Reshaping a nanobody against a CENP-V/GFA domain protein

The nanobody covers a surface made of several strands and the proline-rich tail of its target, a CENP-V/GFA domain-containing protein from a Gammaproteobacteria bacterium. All structures and changes in binding described here come from computer prediction, with no laboratory measurement.

Target: MADQVQGRCLCGAVTFETDAVPTAQILCYCSDCQSVSGGPAYAAYLVPLANVALLSGEVSAFTVTAESGRQNTRKFCTQCGSRVWAEIPELSMASVSGFALPRGHFRPEGLHRAGNAPDWCVLDERLPAFPPEA

Starting nanobody: QVQLVESGGGLVQAGGSLRLSCAASGFTNGFNFMYWYRQAPGKEREWVAAIIAIDDDTEYADSVKGRFTISRDNAKNTVYLQMNSLKPEDTAVYYCYVYYNGHYWGQGTQVTVSA

Co-folded model of the target and the binder:
Amino acid sequence: MADQVQGRCLCGAVTFETDAVPTAQILCYCSDCQSVSGGPAYAAYLVPLANVALLSGEVSAFTVTAESGRQNTRKFCTQCGSRVWAEIPELSMASVSGFALPRGHFRPEGLHRAGNAPDWCVLDERLPAFPPEA
Amino acid sequence: QVQLVESGGGLVQAGGSLRLSCAASGFTNGFNFMYWYRQAPGKEREWVAAIIAIDDDTEYADSVKGRFTISRDNAKNTVYLQMNSLKPEDTAVYYCYVYYNGHYWGQGTQVTVSA
């Protein structure tokens, strides 16, 4: 009845389920997201926190306090280390790893903090940026 | 079809205030990226303020920081621009812009600040 999509970590030990239609999808270039991904941006698939359901496996957690003062708790597979989602309880939101979802499901709608992109990184000019580039 | 209607522009003396509104309709979900732009005579359109709906994070052009505030009404799909301490150089047509499977612009509202 409700449209859902399943995701998994790299090794498959962690599986989870969330909304097939996200609240938002962004490429985030902030420094924390770069550290977590090991790349210029992180693919953030945003859904209500209550709509992420762990189906199998075990996750570990790491919490930072963002500059906003909000807690951000990142969840990783205990076996392979892959990030599967992050939780931001003050906003009642989760940021699911877009590439933990089936191939092709993640489709970004905007660029967050694109000014932090390395100078070698080519940005998709068809997408809006926050903040705007001009 | 997505439609954006700005209102609230007008003539005001320097140092005064105005509040602009942008009412959005014609979509099934809320907007996530909402912006105010402006265009003065003979100049290119420039961004003024932006808000991301998920966490109400805001950004401002340096020329308006501390004077303008962008906000939204969660229930009405309306974004606002509160403009305080207005200067003659703020004179422009102000446009609402949203991204919703494409780029949508309102028709604009004139703000004129007299010396």

Residues are numbered sequentially along each chain, not by an antibody scheme. Every swap is in the binder, and each variant is built on and compared with the running best, initially the starting nanobody.

1. What does T58L+Y97W do in CDR2 and CDR3? Result: The variant ranks worse. Binder Thr58 only grazes target Phe130, as Tyr97 does target Pro128. The nanobody now sits differently, and neither larger replacement finds a lasting contact, so the added bulk appears to offer the interface nothing.

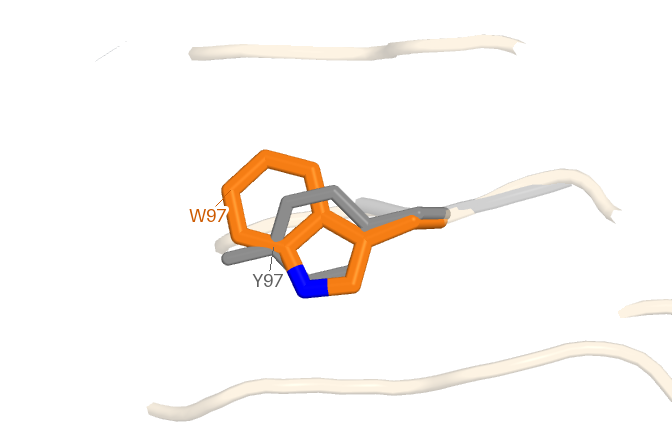
Y97W, with the old binder overlaid on the new pose, in the close-up colours of gray for old side chains, orange for new and blue for target residues, none of which is near enough to appear here. Throughout, dashed lines are the polar contacts of just the one model drawn; the description keeps to bonds found in a majority of the models.

2. How does I51V+D57G in CDR2 fare? Result: It is a poorer predicted binder, with no reliably placed complex. Binder Ile51 hardly reaches the target, but Asp57 forms a salt bridge with target Arg113 and rests on Phe130. Glycine has no side chain for either job, making it the likelier cause.

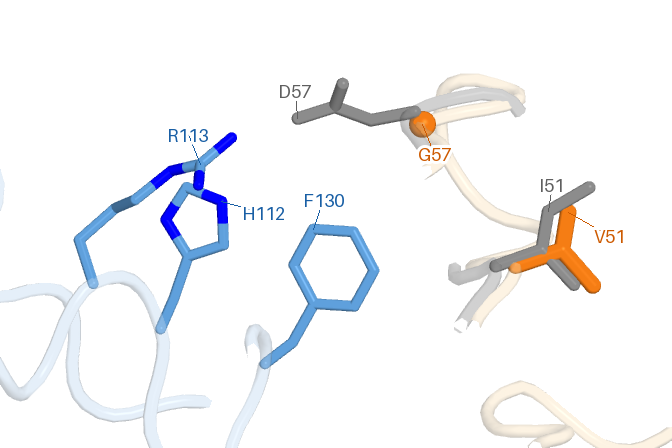
D57G and I51V, overlaid on the earlier pose, with target His112, Arg113 and Phe130.

3. What if two CDR2 acids are lengthened, with D55E+D57E? Result: The ranking is essentially unchanged, and the starting nanobody stays the running best. Binder Glu55 still touches target Leu91 and adds a backbone hydrogen bond with Arg70. Glu57 keeps the Arg113 salt bridge and Phe130 contact, and also hydrogen-bonds to target His112. The longer acids fit, but their extra bonds bring no clear gain.

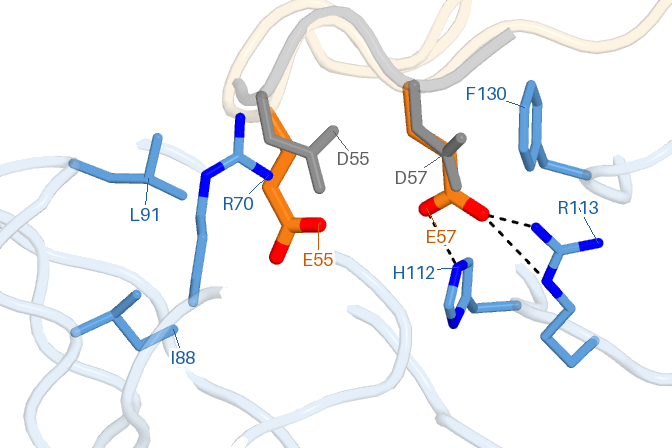
D57E and D55E, with target Arg70, Leu91, His112, Arg113 and Phe130.

4. What follows from F33Y+Y35H in CDR1? Result: The pair is predicted to destabilize the complex greatly, and the binding position becomes uncertain. In the running best, Phe33 lies against target Ile26, Gly110 and Phe130, while Tyr35 covers target Pro128, Ala129 and Pro132 and hydrogen-bonds to the Ala129 backbone. An added hydroxyl may not fit the first site, and histidine may be too short for the second.

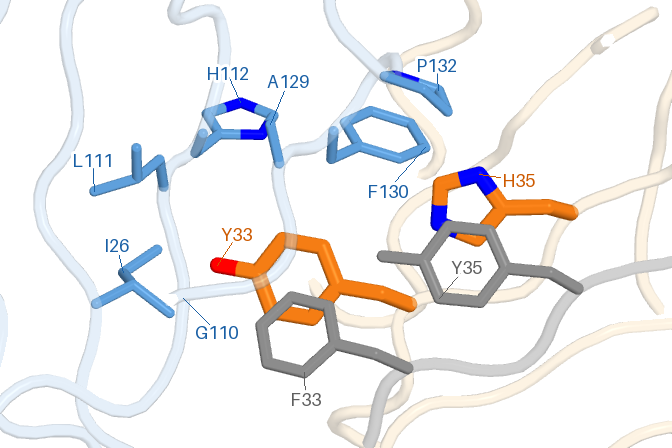
F33Y and Y35H, with target Ile26, Gly110, Ala129, Phe130 and Pro132.

5. How does I51R+D57Q in CDR2 compare? Result: This variant ranks worse and has no dependable pose. Glutamine resembles the glutamate tolerated at binder position 57 but lacks the charge to pair with target Arg113. Arginine at 51 could also disturb the nanobody's own packing, so either swap may be responsible.

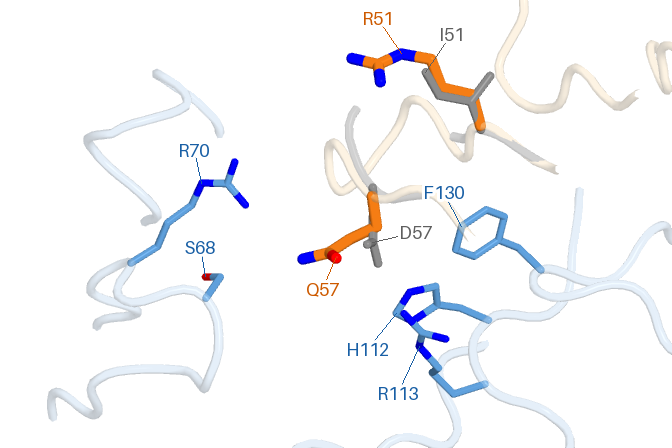
D57Q and I51R, overlaid on the earlier pose, with target Arg70, His112, Arg113 and Phe130.

6. What happens with F33Y+T58Y, in CDR1 and CDR2? Result: The variant is a much poorer predicted binder, and its placement is unresolved. Binder Thr58 is peripheral, whereas Phe33 is closely packed against the target. Both variants containing F33Y fall sharply, which suggests, without proving, that the hydroxyl is unwelcome near target Ile26, Gly110 and Phe130.

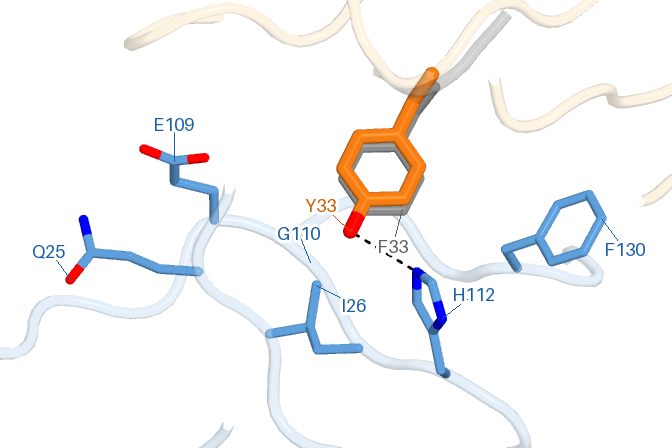
F33Y, with target Ile26, Gly110 and Phe130.

7. What do two aromatic swaps in CDR2, I54F+T58W, bring? Result: They are predicted to destabilize the complex. Binder Ile54 touches target Leu46 and Met93. In an altered pose, Phe54 meets target Ile26, Cys28, Cys33, Ala44, Leu46 and Ser95, while Trp58 leans on target Arg70. Touching more residues need not help when the whole binder moves.

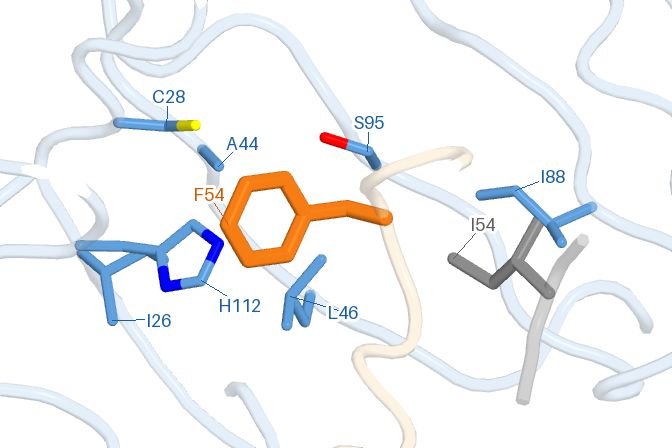
I54F, with the old binder overlaid on the new pose, near target Ile26, Cys28, Ala44 and Leu46.

8. What is the effect of Y35K+E59V, in CDR1 and CDR2? Result: The variant ranks far worse, with no trustworthy binding mode. Lysine cannot offer the flat ring that binder Tyr35 lays on the target's prolines. Valine cannot reproduce the salt bridge from Glu59 to target Arg113. Losing two holds on the target together plausibly explains the steep fall.

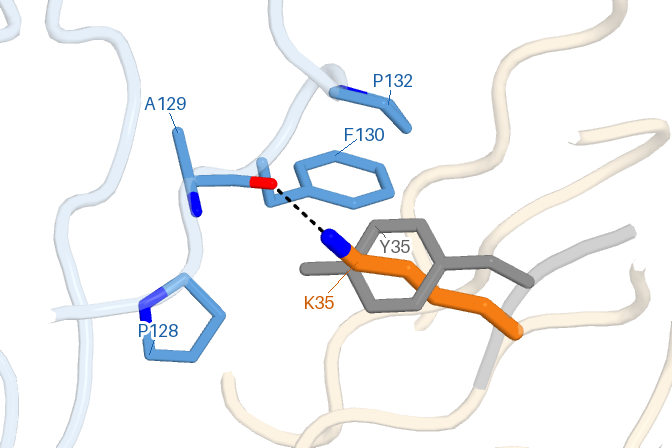
Y35K, with target Pro128, Ala129, Phe130 and Pro132.

9. Where does I54V+E59F in CDR2 lead? Result: Predicted binding is poorer. The nanobody shifts, putting Val54 against target Ile26, Cys28, Ala44 and Leu46, with a backbone hydrogen bond to Asn72. Binder Phe59 touches target Arg113 and Pro131, but loses the salt bridge and the Phe130 contact. Packing on the arginine seems a weak substitute for pairing with its charge.

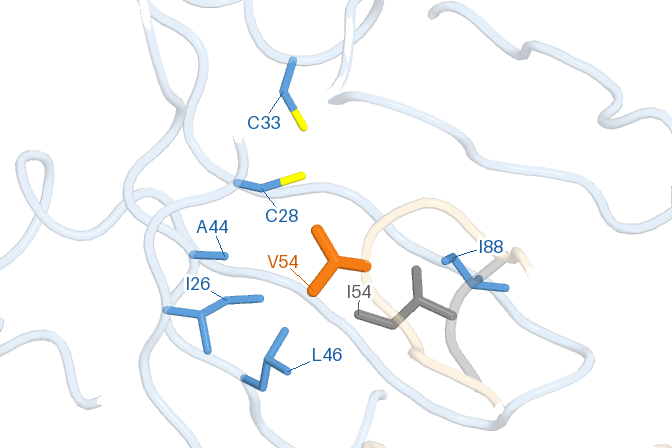
I54V, with the old binder overlaid on the new pose, near target Ile26, Cys28, Ala44 and Leu46.

10. How does I54F+D57E in CDR2 perform? Result: The pair is predicted to stabilize the complex and becomes the running best. Binder Phe54 keeps target Leu46 and trades Met93 for Ala24, placing its ring on a nonpolar patch. Glu57 again adds a hydrogen bond to target His112 while retaining Arg113 and Phe130. Neither swap is tested alone, but the setback in variant 7 evidently does not rule out phenylalanine at 54.

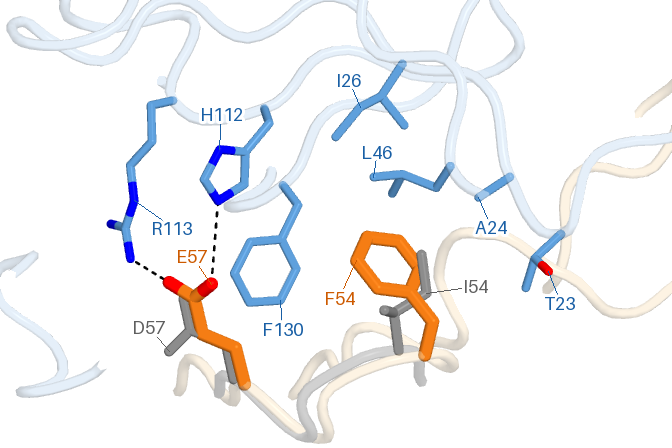
D57E and I54F, with target Ala24, Leu46, His112, Arg113 and Phe130.

11. What does N29D+Y35I change in CDR1? Result: It ranks worse than the new running best. Binder Asp29 touches target Val21, where asparagine had no regular partner. Ile35, however, keeps only target Pro132, giving up Pro128 and the hydrogen bond to the Ala129 backbone. A purely nonpolar side chain apparently does just part of tyrosine's job.

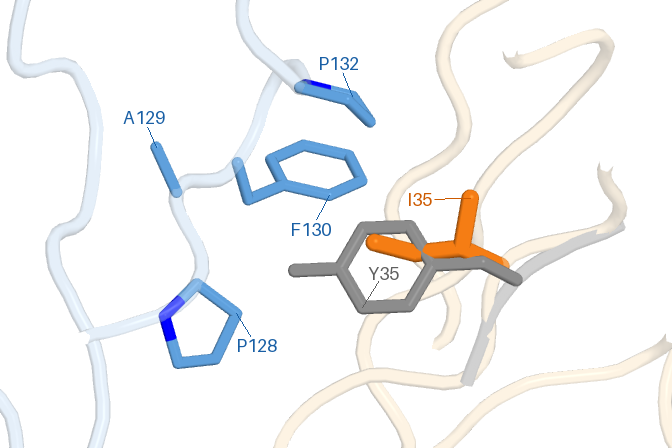
Y35I, with target Pro128, Ala129, Phe130 and Pro132.

12. What comes of N32L+Y99K, in CDR1 and CDR3? Result: This is a better predicted binder, and both swaps are carried forward. Binder Leu32 packs against target Ile26 and Glu109, surrendering asparagine's Ala24 contact and its hydrogen bonds to Glu109 and the Gln25 backbone. Lys99 keeps tyrosine's contacts with target Leu127 and Pro128, adds Arg126 and hydrogen-bonds to the Glu125 backbone. Its long, flexible chain may follow the tail better than a ring, though other contacts also shift and the credit cannot be divided.

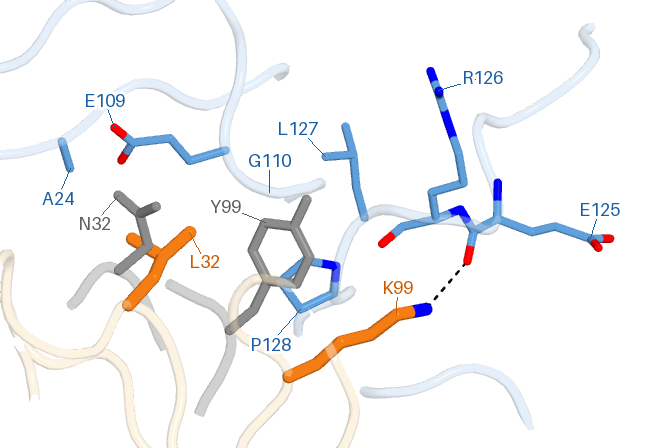
Y99K and N32L, with target Glu109, Glu125, Arg126, Leu127 and Pro128.

13. How does the complex respond to F54L+E57R in CDR2? Result: It is predicted to be strongly destabilized. Binder Phe54 covers target Ala24, Ile26 and Leu46, whereas Leu54 merely brushes the surface. Arg57 still touches target Phe130 but loses the bonds to His112 and Arg113, and brings a positive charge near target Arg70. The salt bridge from binder Glu59 disappears too. Repulsion and looser packing probably both contribute.

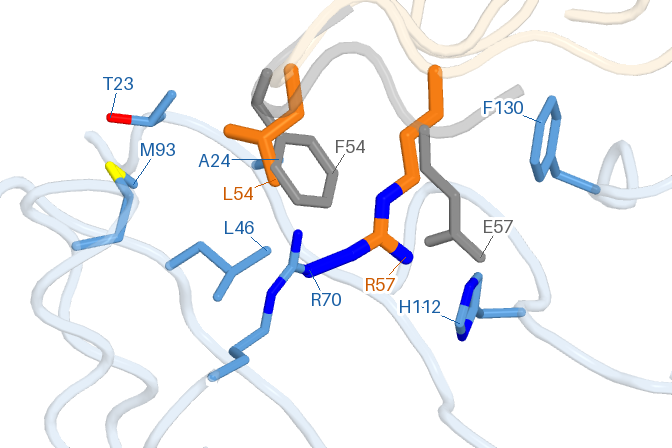
F54L and E57R, with target Ala24, Leu46, Arg70, His112 and Phe130.

14. What about A53I+Y100K, in CDR2 and CDR3? Result: The variant ranks better and takes over as the running best. Neither position holds a steady contact with the target, before or after. Elsewhere, binder Leu32 moves from target Ile26 to Ala24, and Phe33 leaves target Leu111. These contacts do not explain the gain.

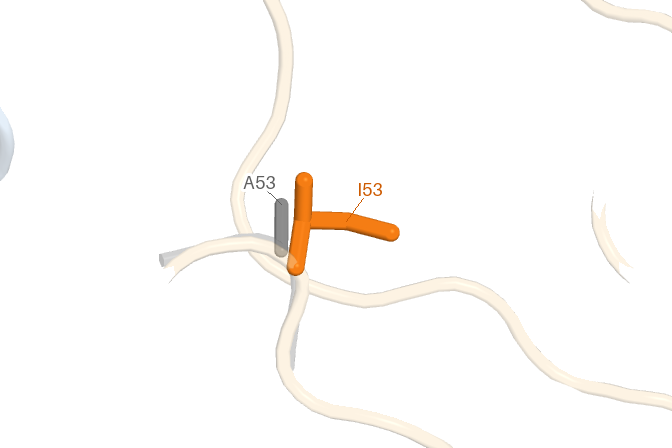
A53I, with no target residue near enough to be drawn.

15. What does F33S+Y35D do in CDR1? Result: It makes a far poorer predicted binder. Phe33 in the running best lies on target Pro128, Ala129 and Phe130, and serine loses all of this packing. Binder Asp35 drops the hydrogen bond to the Ala129 backbone and scarcely reaches Pro132. Binder Asp55 also loses its salt bridge to target Arg70. Small polar side chains seem unable to cover this nonpolar stretch.

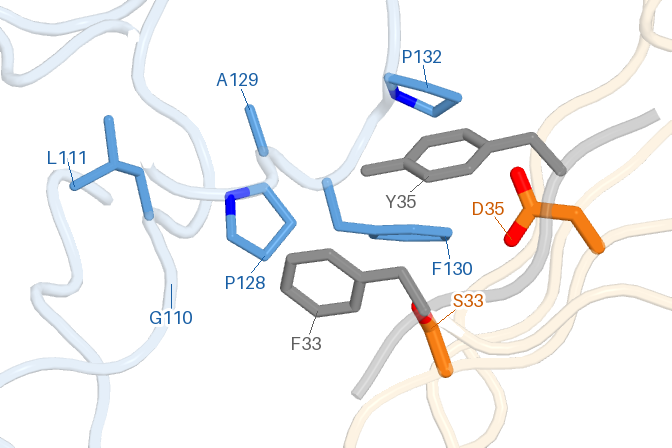
F33S and Y35D, with target Pro128, Ala129, Phe130 and Pro132.

16. How does F33V+K99Y, in CDR1 and CDR3, turn out? Result: The ranking is much worse. Binder Val33 retains only target Phe130. Tyr99 touches target Glu109, Leu127 and Pro128, but loses Arg126 and the hydrogen bond to the Glu125 backbone. Position 99 reverts to its starting residue, so some loss is unsurprising, and valine's shorter reach probably adds to it.

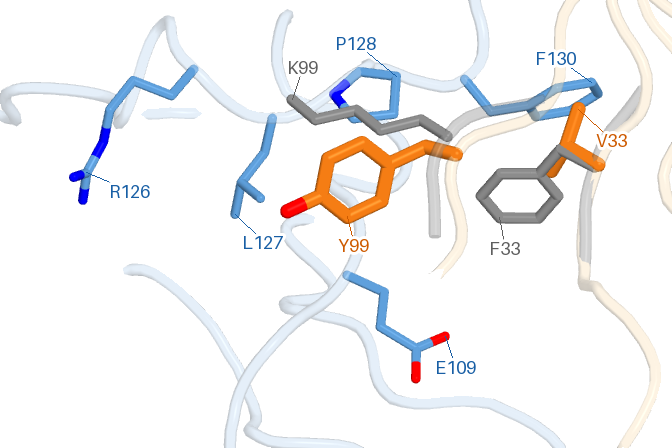
K99Y and F33V, with the old binder overlaid on the new pose, near target Glu109, Arg126, Leu127, Pro128 and Phe130.

The overall best is variant 14, carrying N32L+A53I+I54F+D57E+Y99K+Y100K. It ranks far better than the start, and its interface is predicted with confidence.

Final nanobody: QVQLVESGGGLVQAGGSLRLSCAASGFTNGFLFMYWYRQAPGKEREWVAAIIIFDDETEYADSVKGRFTISRDNAKNTVYLQMNSLKPEDTAVYYCYVKKNGHYWGQGTQVTVSA

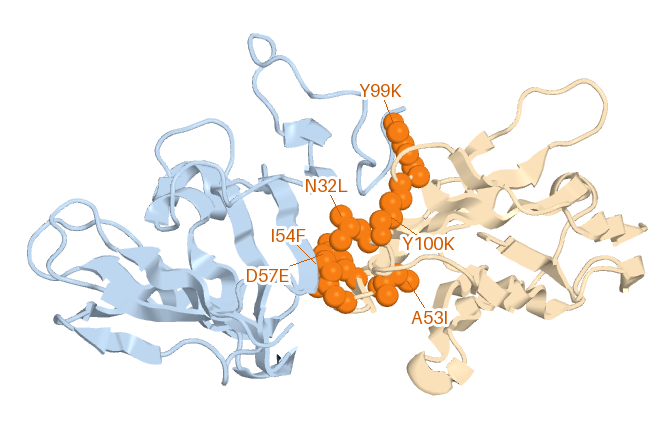
The final complex, with the target pale blue, the binder pale orange and side chains that differ from the start as orange spheres.

The predictions favor a binder that covers the target's tail from Pro128 to Pro132 with aromatic and nonpolar side chains. Phenylalanine at binder position 33 and tyrosine at 35 appear central, the tyrosine also bonding to the Ala129 backbone. Binder Trp47, Ala50 and Ile52 complete this packing, while Lys99 extends the hold to target Glu125. On the strands, binder Leu32 and Phe54 supply nonpolar contact with target Ala24, and Phe54 also with Leu46.

The target's arginines favor acids: binder Asp55 for Arg70, and Glu57 and Glu59 for Arg113, with Glu57 also reaching His112. Although swaps are only tested in pairs, the predictions argue against replacing Phe33 or Tyr35, even with similar rings, against neutral or positive residues at 57, against nonpolar ones at 59, and against added bulk at 58.